Student: The target is S-adenosylmethionine decarboxylase proenzyme from a Microgenomates group bacterium, and the binder is a 66-residue minibinder.
Target sequence: MTSTLIINQFAALIKLDKNFPENLSRLKEKGDAIIEKLGLTVVGQNHFEFTPQGITLAYILSQSHLVLHTWPELNVLHVDLMTCVPLEKDKVEGILRQVFVEEKIVEFNFKEV
Starting binder sequence: DFFLFSFFKNFDDKETYKRASLELVIFVMSDSDDDDSEIEVDDVVITKKELHELLKEYALKILKEN

Co-folded model of the target and the binder:
């Protein structure tokens, strides 16, 4: 058991009405936008595209990770942000709502986990 | 019968969610190209697709409070 750092983990489920980011290029635009607005630095990234659909896009950040999972069959996107940098819950929520404004959020469930 | 339920049945829902999320990230960062690639989690062998489906189930369960 490691007891070295305080880790903040934020998780969102976001159901979208239109223009769901079904392909990798569109999903990367969203991930990049979240990271830019958080002011964090990407160290690495990778992805996996599931058959028949769905993507996991993972960003390794200098003291964090950001992961986006998609389930297009539900029009649901999941965001998992784990960080050692202090971030306010309301700031993270605001960024997520802003990034997905054009896709018309119809459900937004967000917790600090 | 959802096969994956049986091998996490002693975990509470939050622990299952957190473990599935972390393991999928590790899997994605370490693996190159195959849906049917397997990893071992607590002596259970699981595919990327199975883990993705497990995460879907538990993310919906714990994040939808209503």
């Amino acid at each position: 058991m490691t007891s070295t750092l305080i880790i903040n983990q934020f998780a969102a489920l976001i159901k979208l009405d239109k223009n769901f980011p079904e392909n990798l290029s569109r999903l990367k635009e969203k991930g990049d936008a979240i990271i830019e607005k958080l002011g964090l630095t990407v160290v690495g990234q990778n992805h996996f595209e599931f058959t028949p659909q769905g993507i996991t896009l993972a960003y390794i950040l200098s003291q964090s990770h950001l992961v986006l999972h998609t389930w297009p069959e539900l029009n649901v996107l999941h965001v998992d942000l784990m960080t050692c940098v202090p971030l306010e819950k309301d700031k993270v929520e605001g960024i997520l709502r802003q990034v997905f404004v054009e896709e018309k959020i119809v459900e937004f469930n967000f917790k600090e986990v | 019968d959802f096969f994956l339920f049986s091998f996490f049945k002693n975990f509470d829902d939050k622990e299952t969610y957190k473990r599935a999320s972390l393991e999928l990230v590790i899997f994605v960062m370490s693996d190159s190209d195959d849906d049917d690639s397997e990893i071992e989690v607590d002596d259970v062998v699981i595919t990327k697709k199975e883990l993705h489906e497990l995460l879907k189930e538990y993310a919906l369960k714990i994040l939808k409070e209503n």
Both the structures and the effects on binding discussed here come from a structure prediction model's scoring of the interface; none were measured. The first variant is D33K, in a binder loop. What does D33 touch, and what does the swap do?

Tutor: In the starting design, which is our first reference, D33 comes only marginally near the target's F48. Reversing its charge is computed to be neutral, so the reference stays as it is. K33 is just as marginal to F48, and elsewhere the side chain of binder K18 loses its H-bond to the backbone of target V113. The likely reason for so small an effect is that residue 33 lies at the fringe, where even a full charge reversal meets little of the target.

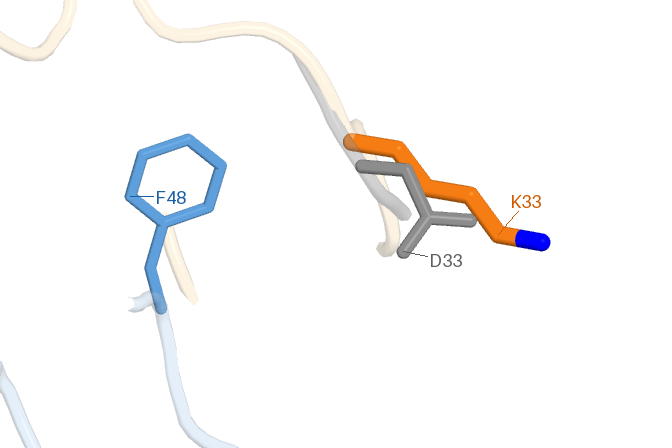
Close-up of D33K near target F48, with the old side chain in gray, the new one in orange and the target's residues in blue. Dashes in these pictures mark polar contacts in a single prediction; a bond that most other predictions lack is treated as absent in the text.

Student: Next is a triple variant, K18Y+D35F+I62V. Where do those three sit?

Tutor: K18 is on helix 2, lying against target V113 and H-bonding through its side chain to that residue's backbone. D35 is in a loop, in contact with target F48 and F50, and its side chain H-bonds to the backbone of T51. I62 is on helix 3, where its own backbone H-bonds to target K111.

Together the swaps are computed to be unfavorable, and the reference is kept. The whole binder is modelled in a shifted position. Y18 now meets target I7 and M82, F35 has no steady contact, and V62 rests against L13 and N109. Binder H52 picks up H-bonds to the backbone of T70 and, through its own backbone, to W71, while Y17 loses H78 altogether. Losing the polar contacts at 18 and 35 may contribute, but with three swaps and a moved binder, no single one can be blamed.

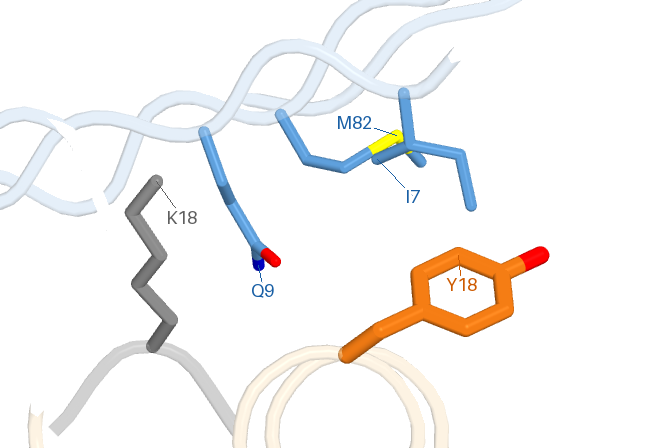
Close-up of K18Y with target I7, Q9 and M82, the old binder laid onto the new pose.

Student: Now a single swap on helix 3, K48A. What is the lysine doing there?

Tutor: Binder K48 lies along the ring of target F48; the shared number is a coincidence. Cutting the side chain back to alanine is computed to be favorable, so K48A is carried forward into a new reference.

A48 itself only grazes target F50. The larger change is next door: binder F27 now packs against both F48 and F50. Binder A59 also reaches W71, while H52 keeps its H-bond to W71 but no longer packs against it. A plausible reading is that the shorter side chain leaves room for F27, putting an aromatic ring against the target's phenylalanines where a charged chain had been.

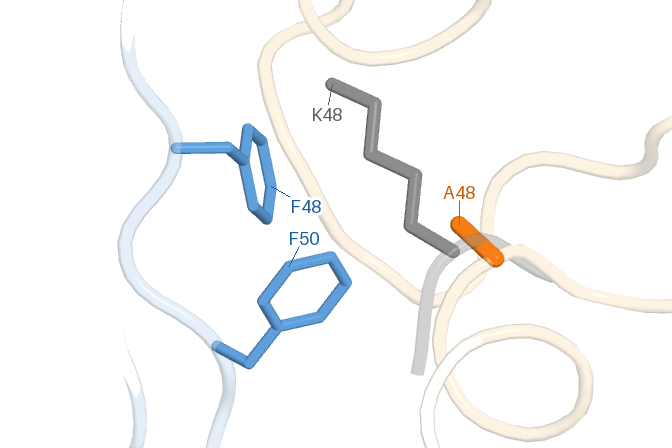
Close-up of K48A beside target F48 and F50.

Student: K56Q is also on helix 3. What does K56 hold on to?

Tutor: K56 has two jobs. Its chain lies against target W71 and L74, and its positive charge forms a salt bridge with target E73. The swap to glutamine is computed to be strongly unfavorable, and the reference does not change.

Q56 still touches W71 but loses both L74 and the salt bridge. Around it, H52 packs against W71 again but gives up its H-bond there, F27 loses F50, and E65 gains a backbone H-bond to K111. The simplest inference is charge: glutamine is polar but neutral, so nothing at this position balances E73.

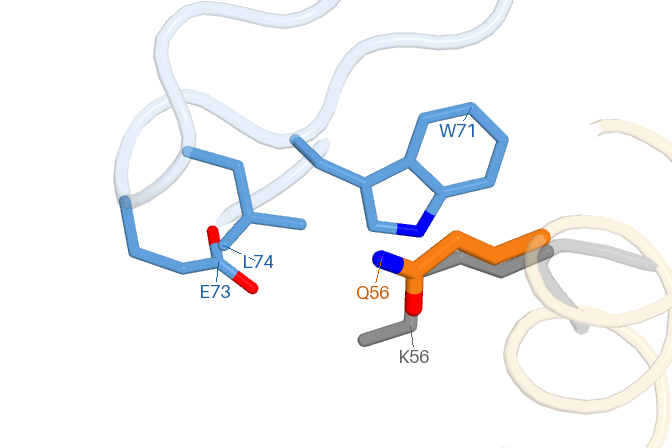
Close-up of K56Q with target W71, E73 and L74.

Student: Then V25L+D31G+K64V, spread over helix 2, a loop and helix 3. What are the starting contacts?

Tutor: In the current reference, V25 rests on target V67, D31 has no steady contact, and K64 packs against L13 while forming a salt bridge with E107. The combination is computed to be favorable, and all three swaps join the reference.

L25 covers H65 as well as V67, G31 comes marginally near N46, and V64 sits against N109. Elsewhere, H52 packs against W71 again, A59 moves from W71 to L13, and F27 keeps F48 but loses F50. The longer leucine probably suits the nonpolar surface around V67, but the three swaps were never separated. What can be said is that the set is predicted to come out ahead despite giving up the salt bridge to E107.

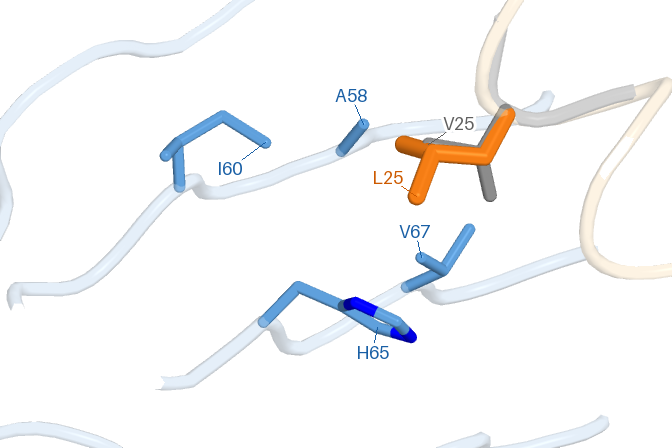
Close-up of V25L with target A58, I60, H65 and V67.

Student: S32N is back in the loop after helix 2. Does S32 touch anything?

Tutor: Only the edge of target F48. The swap is computed to be neutral, and the reference is unchanged. N32 is equally peripheral. Nearby, D35 gains packing and an H-bond with T51, yet that brings no visible benefit. Residue 32 probably matters little because both side chains are small, polar and mostly clear of the target.

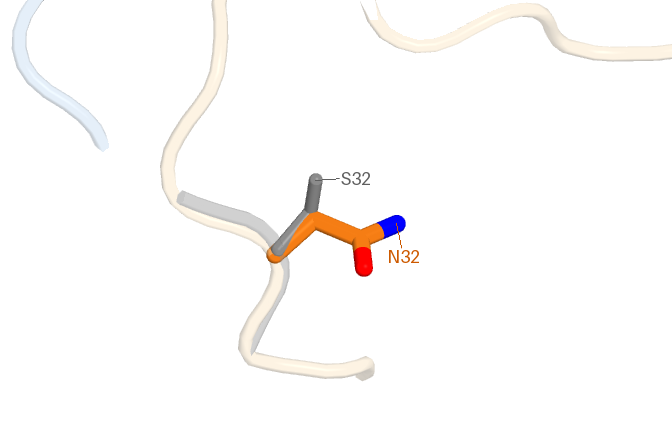
Close-up of S32N, where no target residue is close enough to be drawn.

Student: What about I46M, on the binder's second strand?

Tutor: I46 has no steady contact with the target, so any effect would have to come through the binder's own structure. The swap is computed to be neutral and is not carried forward. M46 doesn't touch the target either. Exchanging one nonpolar side chain for another of similar bulk, away from the interface, probably gives the prediction little to respond to.

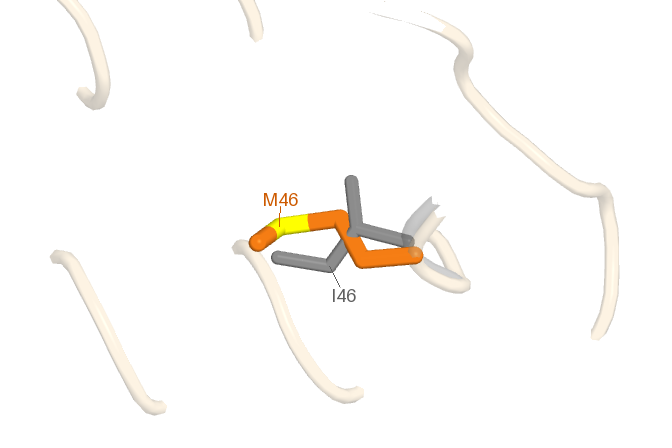
Close-up of I46M, where no target residue is close enough to be drawn.

Student: Position 48 returns with A48V. The alanine only grazes target F50, so does a bigger nonpolar side chain matter?

Tutor: That swap is computed to be neutral, and alanine stays. V48 does pack against F50, so a contact is gained on paper without any predicted improvement. It seems that a modest nonpolar side chain is tolerated here, but the extra contact adds little to what the surroundings already provide.

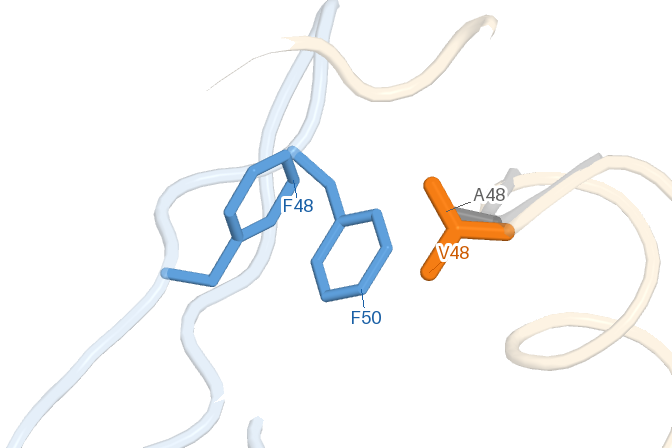
Close-up of A48V beside target F48 and F50.

Student: A59M is on helix 3. What surrounds A59?

Tutor: Target L13, which the small alanine rests against. The swap to methionine is computed to be strongly unfavorable, so A59 remains in the reference.

Yet the contact list grows: M59 touches L13, W71 and H78, and K18 newly packs against Q9. The contacts alone don't explain the result. One inference is crowding, since a much bulkier side chain has to fit where alanine sat close to the target.

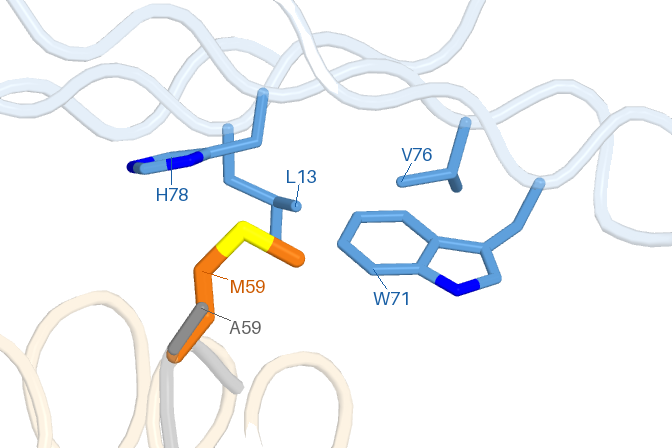
Close-up of A59M with target L13, W71, V76 and H78.

Student: And L25M, on helix 2, where the leucine lies against target H65 and V67?

Tutor: It is computed to be neutral, and leucine is kept. M25 holds the same two target residues. Nearby, V28 adds F48 and M29 adds A58, without a predicted gain. Leucine and methionine are both nonpolar and similar in size, which probably makes them interchangeable here.

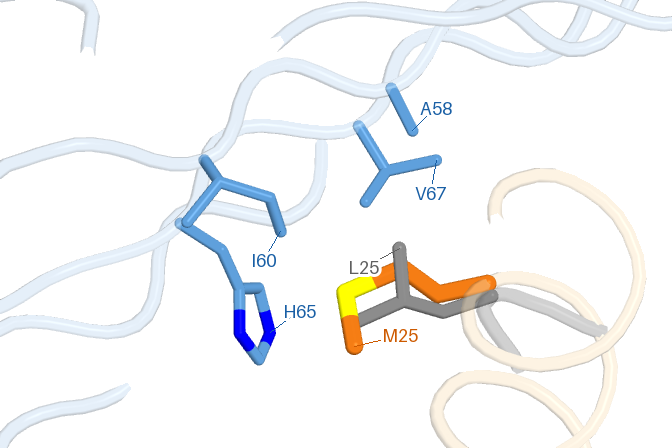
Close-up of L25M with target A58, I60, H65 and V67.

Student: A59L puts a different nonpolar side chain where alanine meets target L13. Does the shape change the answer?

Tutor: No: this swap too is computed to be strongly unfavorable, and alanine stays. L59 reaches L13, W71 and H78, the same trio as methionine. Y17 gains an H-bond to D80, K18 packs against Q9 and L25 reaches I60, but none of this rescues the variant. Since a branched and an unbranched side chain fare alike, size is the likelier problem, though the contacts don't show the crowding directly.

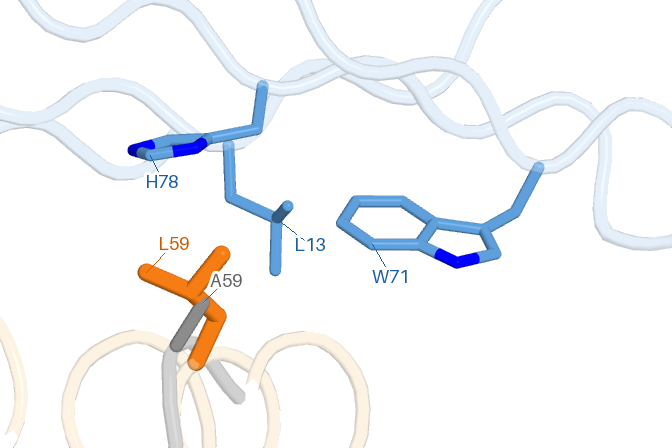
Close-up of A59L with target L13, W71 and H78.

Student: N66Q is at the very end of the chain. What is there?

Tutor: N66 comes marginally near target K111. The swap is computed to be neutral, and the reference stands. Q66 is just as marginal. The two side chains carry the same amide group and differ only in length, so a small effect at the edge of the interface is unsurprising.

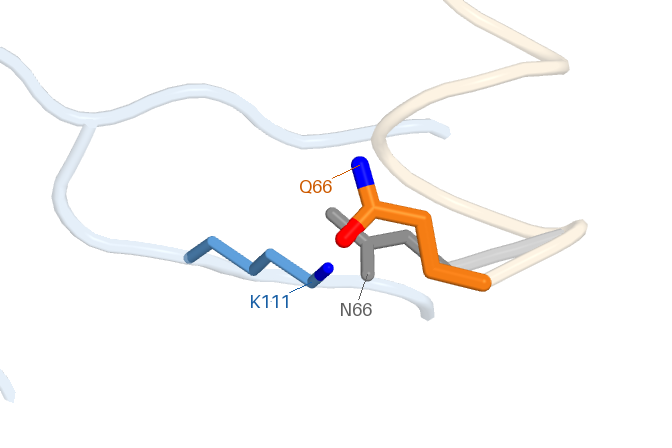
Close-up of N66Q near target K111.

Student: K18R revisits helix 2. In this reference, what does K18 do?

Tutor: It packs against target V113. The swap to arginine is computed to be neutral, and lysine is kept. R18 instead H-bonds through its side chain to the backbone of V113. The positive charge is preserved and the same target residue is engaged, which may be why one is predicted to serve as well as the other.

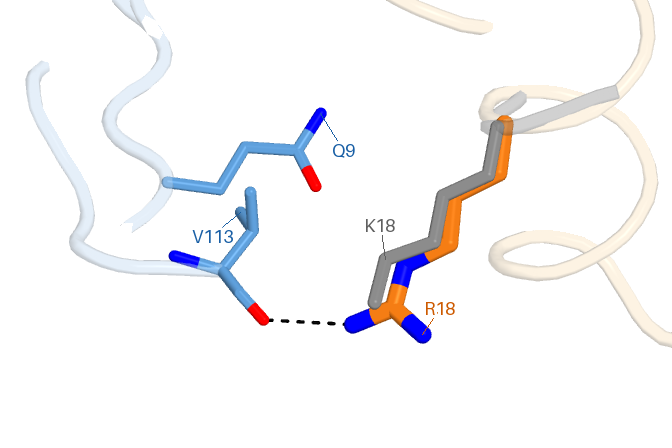
Close-up of K18R with target Q9 and V113.

Student: Now three swaps on helix 2 at once, Y17E+L24F+V28L. What do the originals contribute?

Tutor: Y17 packs against target A11 and H78 and H-bonds to H78. L24 rests on H69. V28 packs against N46, H47 and T56, and its backbone H-bonds to N46.

The combination is computed to be strongly unfavorable, and none of it is carried forward. E17 forms a salt bridge with K111 but leaves H78. F24 reaches F50, T56 and H69. L28 keeps the backbone H-bond and touches H47, F48, T56 and A58. H52 gains H-bonds to the backbone of T70 and, through its own backbone, to W71. Against that, L25 trades V67 for I60, L60 loses L13, and I62 loses its backbone H-bond to K111. Giving up the tyrosine's contacts with H78 may hurt, but the data can't divide the blame among the three.

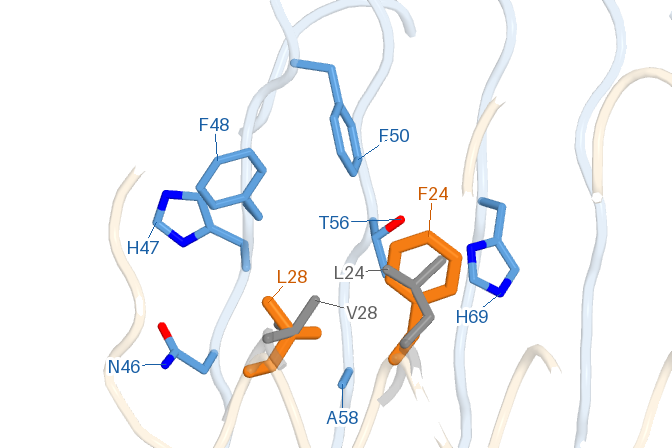
Close-up of V28L and L24F with target N46, H47, F48, F50, T56, A58 and H69.

Student: H52Y swaps one ring for another on helix 3. What does H52 hold?

Tutor: It packs against target F50 and W71 and H-bonds to W71. The swap is computed to be neutral, so histidine stays.

Y52 keeps all of that and adds a side-chain H-bond to the backbone of T70. Y17 gains an H-bond to D80, D35 packs against T51 and A59 touches W71, while L55 loses W71 and K56 loses L74. Tyrosine is also aromatic and able to H-bond, so it can plausibly fill the same role, with gains and losses roughly cancelling.

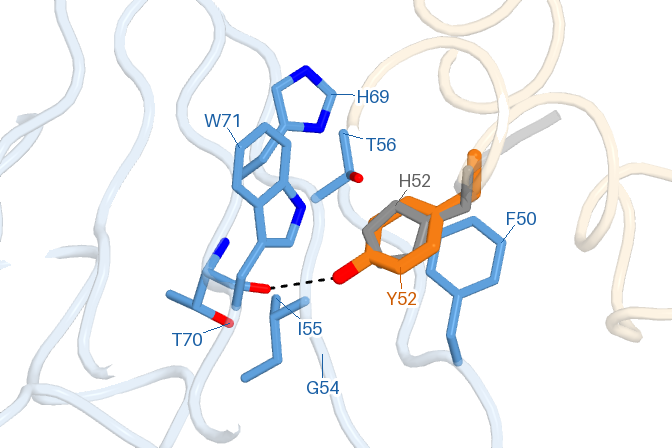
Close-up of H52Y with target F50, G54, I55, T56, H69, T70 and W71.

Student: D33S removes the charge at position 33 instead of reversing it. D33 still only skirts target F48, I assume?

Tutor: It does. The swap is computed to be neutral, and the reference is unchanged. S33 is as marginal to F48 as the aspartate. Acidic, basic and small polar side chains all come out level here, which fits a position that barely takes part in binding in the model.

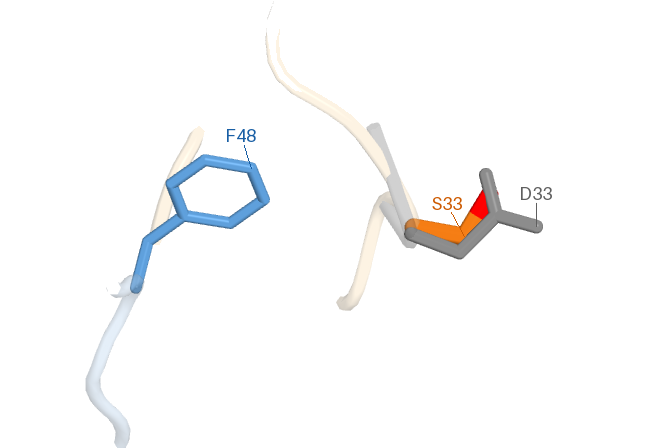
Close-up of D33S near target F48.

Student: Next is A48L+K56H+I62V, all involving helix 3. What is at stake?

Tutor: A48 grazes target F50. K56 lies against W71 and L74 and pairs with E73. I62 H-bonds through its backbone to K111.

The combination is computed to be unfavorable, and the reference is kept. L48 packs against F48 and F50, but F27 loses F48. H56 keeps W71 and L74 without the salt bridge. V62 retains the backbone H-bond. Y17 gains an H-bond to D80, K18 reaches Q9 and V28 reaches F48, while L55 loses W71. The missing salt bridge is a reasonable suspect, given what K56Q does alone, but displacement of F27 could matter too, and the variant doesn't separate them.

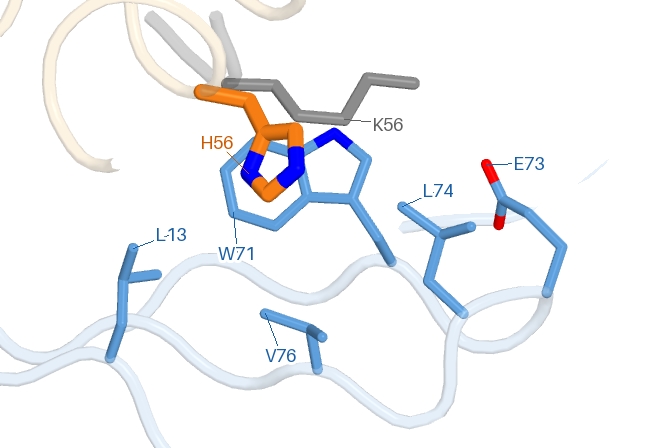
Close-up of K56H with target L13, W71, E73, L74 and V76.

Student: D35Q is in the loop. D35 contacts target F48 and F50 and H-bonds through its side chain to the backbone of T51. What does glutamine do?

Tutor: It is computed to be favorable, and Q35 enters the reference. The new side chain keeps both phenylalanines and the H-bond to the backbone of T51, and also packs against T51 itself. Glutamine is longer and uncharged, so it can probably cover more of this largely nonpolar patch while still offering a polar group.

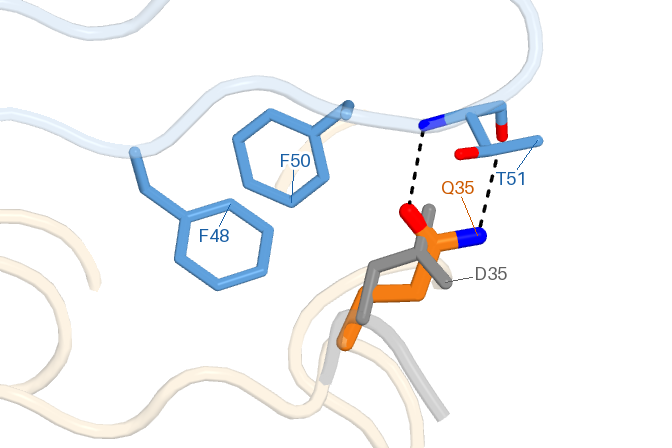
Close-up of D35Q with target F48, F50 and T51.

Student: So which design ends up best overall, and how does it differ from the start?

Tutor: The best is the reference as it now stands, with V25L, D31G, D35Q, K48A and K64V. Its predicted binding is computed to be strongly favorable relative to the starting design, though whether it really binds is unknown.
Final binder sequence: DFFLFSFFKNFDDKETYKRASLELLIFVMSGSDDQDSEIEVDDVVITAKELHELLKEYALKILVEN

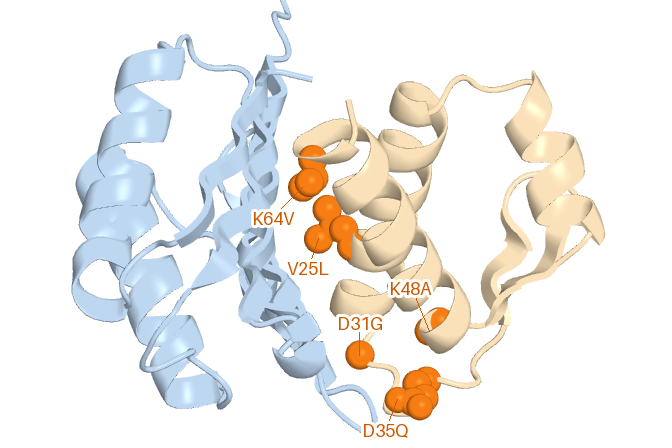
The whole final complex, with the target in pale blue, the binder in pale orange and the side chains that differ from the start as orange spheres.

Student: What, then, does this target want from a binder?

Tutor: The predictions favor two helices and one loop, each with its own chemistry. On helix 3, position 56 wants a positive charge facing target E73, with a chain that can also lie along W71 and L74. Neutral glutamine costs a lot there, and histidine appears only in an unfavorable combination. Position 59 wants to stay small beside L13, because both larger nonpolar side chains tried are strongly unfavorable. Position 52 wants an aromatic side chain that can H-bond near F50 and W71; histidine and tyrosine come out level.

Around target F48 and F50, the predictions favor a small nonpolar residue at 48, with F27 supplying the ring. Alanine improves on lysine and valine matches alanine, while leucine is seen only in a losing combination. At 35, glutamine improves on aspartate by pairing an H-bond to T51 with broader contact. Phenylalanine loses its contacts there, but in a variant where the whole binder moves.

On helix 2, position 25 suits a medium-sized nonpolar side chain against H65 and V67, with leucine and methionine equivalent. Position 18 accepts either lysine or arginine near V113. Y17 on H78, L24 on H69 and V28 at N46 are best left alone, with the caution that they were changed only together. The benefit of D31G and K64V is likewise known only as part of a set with V25L.

Positions 32, 33, 46 and 66 have little influence in the swaps tried, so effort is better spent elsewhere. The broader lesson is to avoid counting contacts as if each were a gain. The larger residues at 59 touch more of the target and are still predicted to bind far worse, while trimming K48 removes a contact and helps. What the predictions reward is a side chain whose size and charge suit its immediate surroundings.